# Nanobody variants against Stage V sporulation protein S

The target is Stage V sporulation protein S from Clostridia.

Target sequence: MLLKVSSKTEPKKLAGAILGAMRENGGSVELQAIGAGAVNQAVKAVAVAHRIMDEDDGRKIKVIPGFADVELRDRQVTAVKFTVFAS

Starting nanobody, numbered sequentially along the chain: DVQLVESGGGLVQPGGSLRLSCAASGFTSSINKMSWFRQAPGKEREFIGAIYVSDGQTYYAVSEKGRFTISRDNSKNTLYLQMNSLRPEDTAVYYCAARLKSKSYSSSDSYDYWGQGTLVTVSS

Backbone model:
């Protein structure tokens, strides 16, 4: 499952979406962020989700960063992709 | 030593709204998460969403596209589910569930207490 992140994304709301998606997607979710502002919000949301999951059952949230080329208005742009999973 | 009682169910027309309540009694301070589930006739029980007691953080099933809102009144130990833009497909028995903190679980979906449910029927 893929969640798109923007610089206007609220970290607490995105954290809720991460927790919901990870529940249903075998414990993993991908975040896609274009630009520094979106990356900042994505990392903050992961931090919130991690605190919650750690308090809930002691599992740690882990992140694999990467790049993806995405089409935006008929142009290819480079996004940062975060593969988020718990163990 | 915790009892959960759902209320607020009933018959509502499509497009309508309804707020469900779940009162916790016999409550210890050990509850850390509460959630709503539903079960439609002939279907498996379906997760709706959850709220954490400590900071009010919520999360929802992906299929719930912003029509439902979970909140909690800490002073009354009462969980709420606000349902808007109701459709016939939302007809189900709605259940409240609670999870204790400090338990070792292999999954965040484990719940220790369940209510008896409240019926919601969405029909013309």

All structures and effects described here are computed, not measured in an experiment.

## Q57F/T58A/K103G

If the starting binder, our first template, is given Q57F/T58A/K103G, it is predicted to bind far worse. In CDR2, Q57 hydrogen-bonds to the backbone of target K12 and rests against target I52. Its neighbor T58 only grazes target G16, and K103 in CDR3 has no lasting contact.

The variant cannot be placed reliably on the target. Phenylalanine cannot make glutamine's hydrogen bond, but any of the three mutations could be responsible.

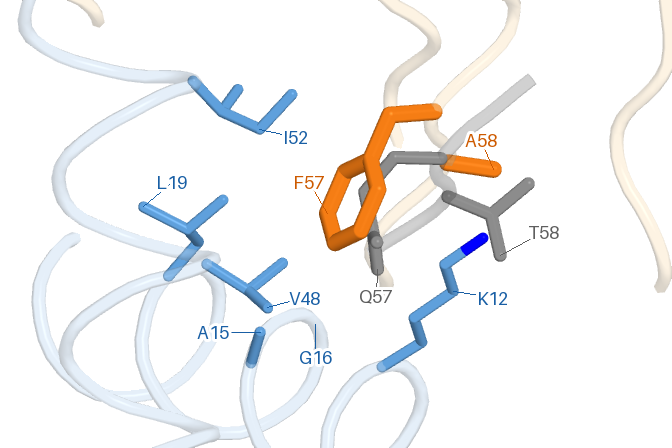
Q57F/T58A near target K12, G16 and I52, with old side chains in gray, new ones in orange and target residues in blue. Only one of the repeated predictions is pictured each time, with dashes for its possible hydrogen bonds; the text goes by what most predictions agree on, which may be fewer bonds.

## Q57H

With Q57H alone, predicted binding weakens sharply, and no dependable binding mode emerges. Histidine can form hydrogen bonds, but its rigid ring may be unable to reach the backbone of target K12 while lying against target I52, as the flexible glutamine does.

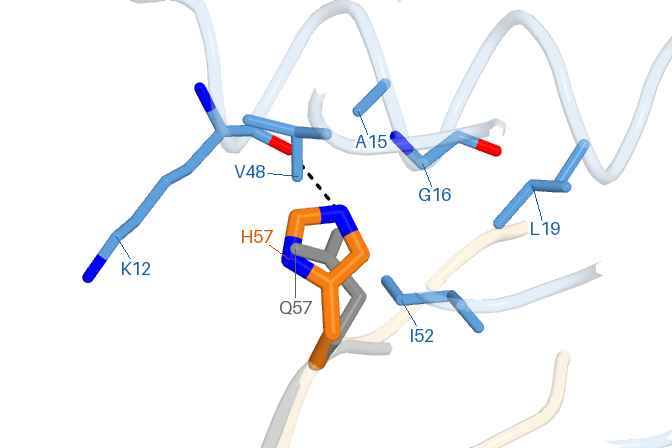
Q57H beside target K12, A15 and I52.

## T58R/R99G/K103F

Following T58R/R99G/K103F, the modelled complex is about equally stable. Glycine removes the salt bridge from binder R99 to target D56, and the new R58 finds no steady partner. Binder F103, however, settles against target G26 and R59, and the nanobody sits in a different orientation.

The new packing may offset the lost charge pair. The template stays as it is.

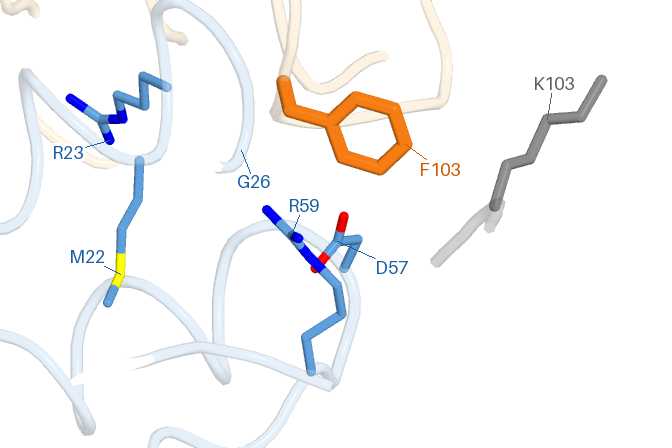
K103F near target G26 and R59, with the old binder laid onto the new pose.

## Y59R

The binder is changed by Y59R, and the expected result is a severe loss of binding. Y59 in CDR2 lies over target G16, L19 and G20, where the two glycines leave a shallow patch on a helix that suits a flat ring. Arginine brings a charge to this nonpolar surface, which may be why the variant finds no convincing fit.

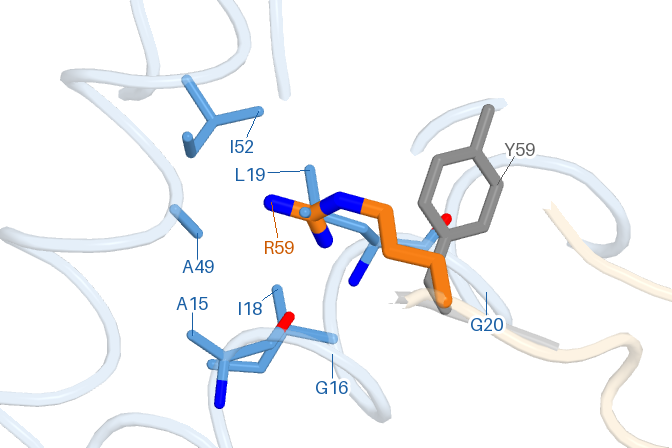
Y59R laid onto the earlier design's pose, near target G16, L19 and G20.

## Y52W/D55Q/R99N

As for Y52W/D55Q/R99N, predicted binding suffers. In the template, binder Y52 touches target I52 and hydrogen-bonds to target D56, while binder D55 and R99 form salt bridges with target R51 and D56, respectively.

The mutations remove a hydroxyl and both charges while enlarging the ring. The resulting arrangement is uncertain, and the individual costs cannot be separated.

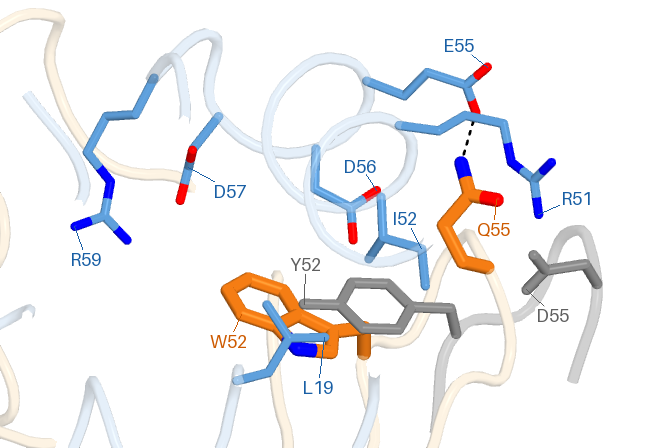
Y52W/D55Q beside target R51, I52 and D56.

## K103H

Given K103H, the binder is expected to hold the target far less well. The original lysine has no stable contact with the target, yet the histidine variant cannot be positioned with confidence. The contacts do not explain this result.

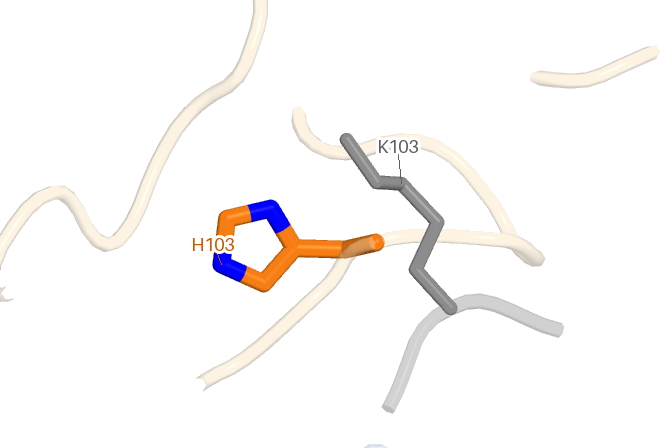
K103H laid onto the earlier design's pose, with no target residue close enough to draw.

## N32K/S108K/D109Q

With N32K/S108K/D109Q, computed binding drops steeply. Binder N32 in CDR1 brushes target E55 and D56, while S108 in CDR3 skims target D56, D57 and R59. Binder D109 forms a salt bridge with target R23.

Glutamine gives up that charge pair, and two long lysines replace small residues. Either could contribute, though there is no trustworthy complex to inspect.

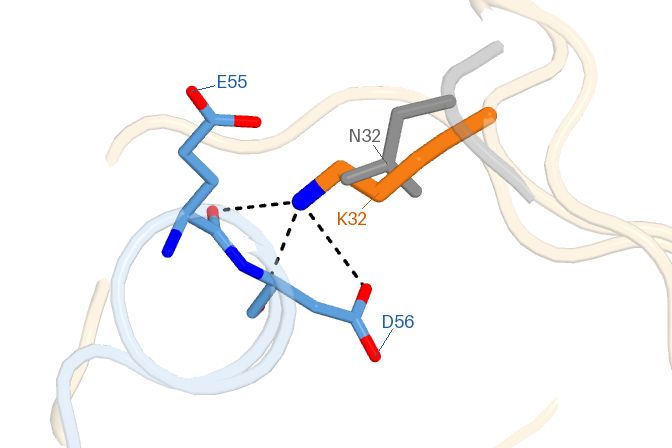
N32K beside target E55 and D56.

## Y52L

After Y52L, the complex is predicted to be less stable, and its geometry is unresolved. Leucine is hydrophobic enough for target I52, but it lacks tyrosine's broad ring and the hydroxyl available to bond with target D56. Nonpolar character alone seems insufficient here.

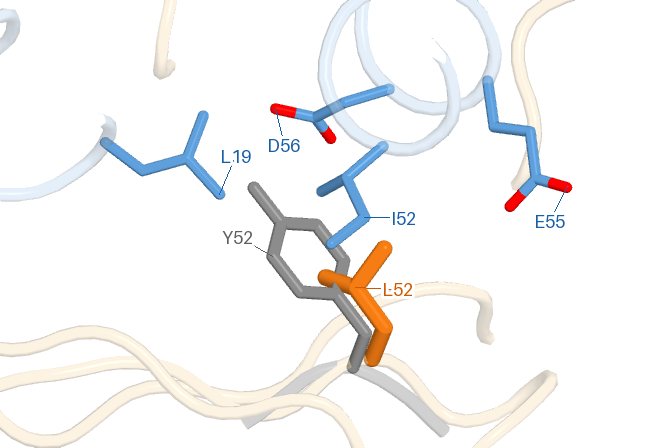
Y52L near target L19, I52 and D56.

## S108K

The binder receives S108K on its own, and modelled binding is badly impaired, with no well-defined placement. Serine's light contacts with target D56 and D57 might seem to invite a positive charge, but target R23 and R59 are also close. Lysine may be repelled by these arginines or simply fit poorly.

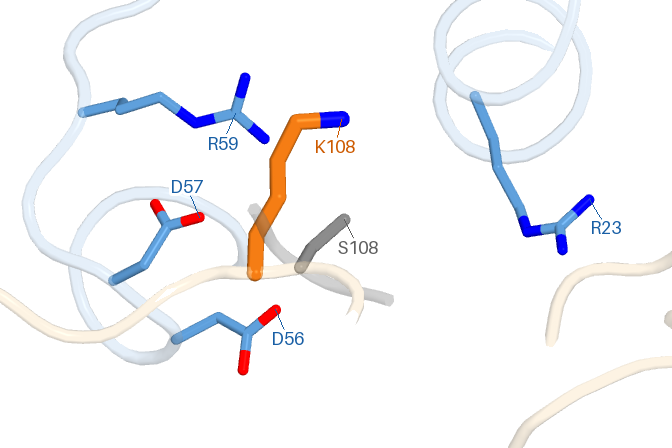
S108K laid onto the earlier design's pose, near target R23, D56, D57 and R59.

## S54K

In the case of S54K, predicted binding improves. S54 in CDR2 hardly reaches target E55, whereas the longer, positively charged lysine forms a salt bridge with it. Having a specific acidic partner within reach probably accounts for the gain. This variant becomes the template.

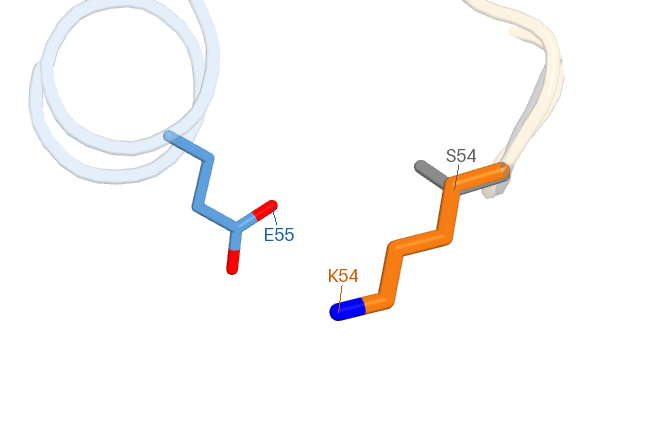
S54K beside target E55.

## D55N/Y105S/S108F

If this template is given D55N/Y105S/S108F, it is predicted to bind far better. Binder F108 packs against target M22, R23 and M53, replacing serine's faint polar contacts with a ring against two methionines. Binder D55, which in this template only grazes target K12 and I52, becomes an asparagine resting on that isoleucine. Position 105 remains peripheral.

The polar network also shifts. Binder K33 and R99 lose their salt bridges to target D56, binder N32 bonds to that residue's backbone, and binder Y52 moves its hydrogen bond to target D57. This variant alone cannot apportion the credit, and all three mutations enter the template.

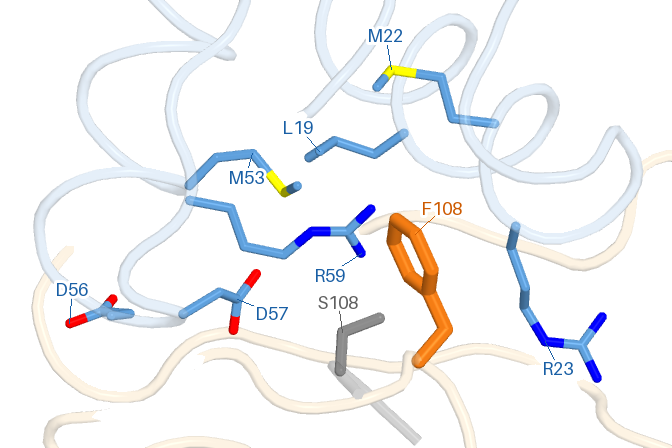
S108F among target M22, R23 and M53.

## F108S

With F108S, computed binding weakens greatly. Serine loses the packing on target M22, R23 and M53, and binder K33 and Y52 resume their earlier bonds to target D56. Because the binder keeps N55 and S105, this reversal isolates position 108 and indicates that the preceding gain depends heavily on phenylalanine. The template retains it.

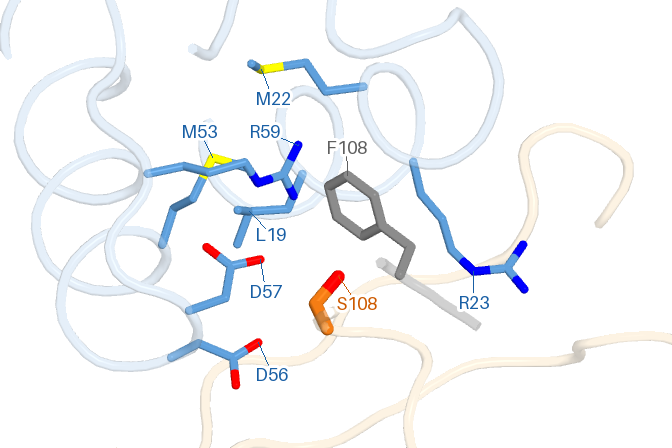
F108S near target M22, M53, D56 and D57.

## Y59R/S106I/F108L

Following Y59R/S106I/F108L, the modelled complex is much less stable and has no reliable arrangement. The binder loses two rings, one over target G16, L19 and G20 and the other against target M22, R23 and M53. Binder S106 has only glancing contacts with target D57 and R59 to lose.

Y59R is already damaging by itself in an earlier template, so this says little about the other two mutations.

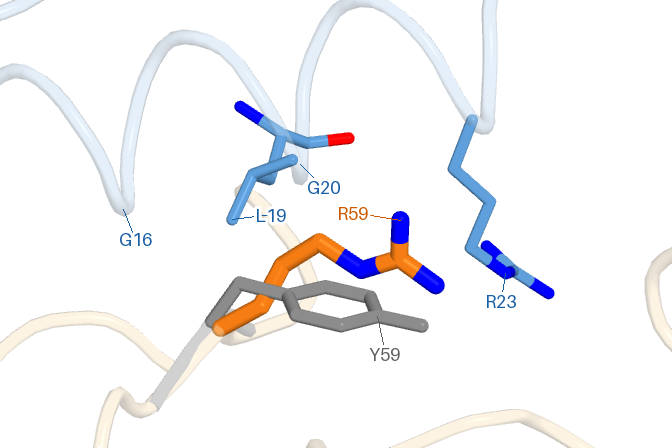
Y59R laid onto the earlier design's pose, beside target G16, L19, G20 and R23.

## N55Q

The binder is changed by N55Q, and the prediction is stronger binding. Glutamine keeps the contact with target I52 and adds a hydrogen bond to target D56. Its extra methylene probably gives the same amide group the reach it needs. Q55 is carried into the template.

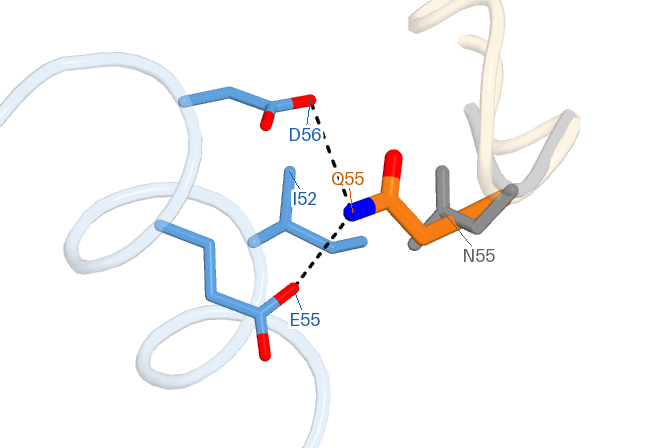
N55Q beside target I52, E55 and D56.

## Y52F/Q55L/F108T

As for Y52F/Q55L/F108T, predicted binding suffers heavily. Binder F52 and L55 both still touch target I52, but their nonpolar side chains lose the hydrogen bonds to target D57 and D56, respectively. Binder T108 reaches target R23 but neither methionine, and binder R99 switches its salt bridge from target D57 to D56.

Both lost hydrogen bonds and reduced packing plausibly contribute.

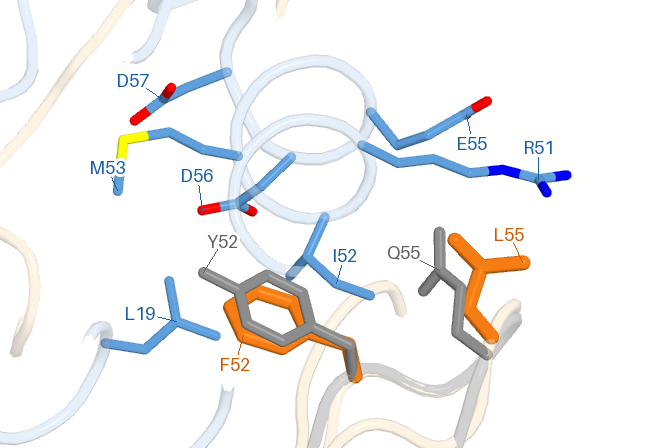
Y52F/Q55L near target R51, I52, D56 and D57.

## F108H

Given F108H, the binder is expected to bind far more weakly. Histidine makes no persistent target contact, and the hydrogen bonds from binder Y52 to target D57 and from binder Q55 to target D56 disappear too. A smaller, more polar ring appears to be a poor match for the methionine patch, and phenylalanine may help hold the surrounding interface in place.

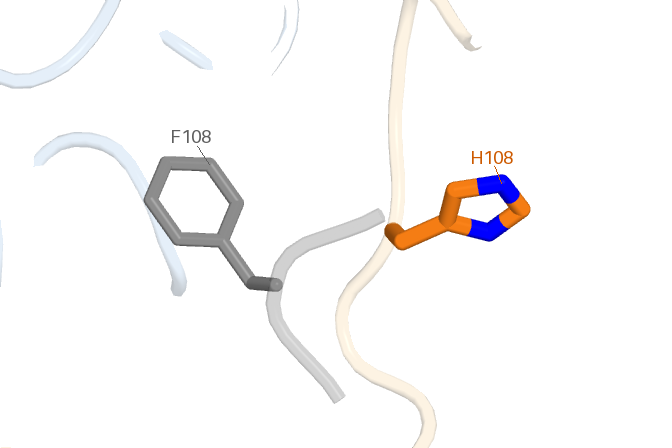
F108H with the old binder laid onto the new pose and no target residue near enough to draw.

## Q55T/Y59L/R99K

With Q55T/Y59L/R99K, modelled binding falls sharply. The shorter T55 scarcely reaches target I52 and loses the bond to target D56. Binder L59 still covers target G16, L19 and G20. Binder K99 pairs with target D56, whereas arginine engages both that residue's backbone and the charge of target D57.

Binder Y52 also lets go of target D57. The rearranged polar network is a plausible cause, though a cost from leucine cannot be excluded.

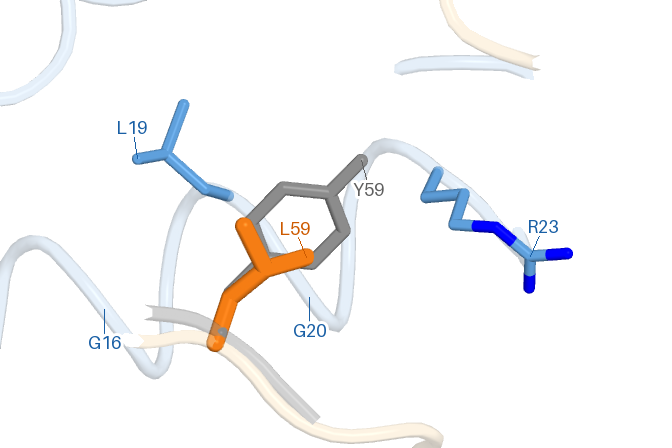
Y59L over target G16, L19 and G20.

## Y52R/S105D/F108L

After Y52R/S105D/F108L, the computed complex is far less stable, and the binder's position is uncertain. Arginine replaces the ring lying against target I52, D56 and D57. Aspartate puts a negative charge near target D57, and leucine offers the target's methionines less surface than phenylalanine. Each is a possible liability, but none is tested alone.

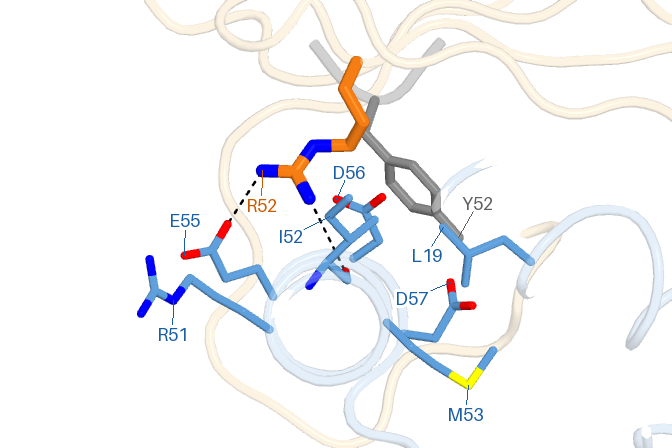
Y52R near target I52, D56 and D57.

## The best design: S54K/D55Q/Y105S/S108F

The best design carries S54K/D55Q/Y105S/S108F. It is predicted to bind far better than the start, and its interface is modelled with confidence.

Final sequence: DVQLVESGGGLVQPGGSLRLSCAASGFTSSINKMSWFRQAPGKEREFIGAIYVKQGQTYYAVSEKGRFTISRDNSKNTLYLQMNSLRPEDTAVYYCAARLKSKSSSSFDSYDYWGQGTLVTVSS

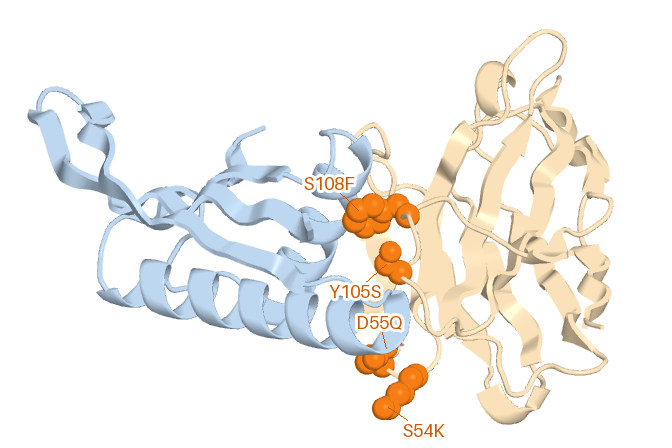
The whole final complex, with the target in pale blue, the binder in pale orange and the side chains that differ from the start as orange spheres.

## What this target wants from a binder

The predictions favor three aromatic residues on the binder. F108 covers target M22, R23 and M53, Y59 lies on the helix at target G16, L19 and G20, and Y52 combines packing on target I52 with a hydrogen bond to target D57. Single mutations support each choice.

Around these, they favor polar side chains with enough reach. Binder K54 pairs with target E55, binder Q55 bonds to target D56, and binder Q57 bonds to the backbone of target K12.

Other modelled contacts are not tested individually. Binder N32, R99 and the backbone of S106 engage the target's D56 and D57 stretch, binder F47 and D109 meet target R23, and binder V62 touches target M1 and E24.

The predictions disfavor small, polar or charged residues at binder position 108, arginine at 59, leucine at 52 and histidine at 57, as well as histidine at 103 for reasons that remain unclear. Although the target has an acidic stretch, they support adding positive charge only where it has a clear partner.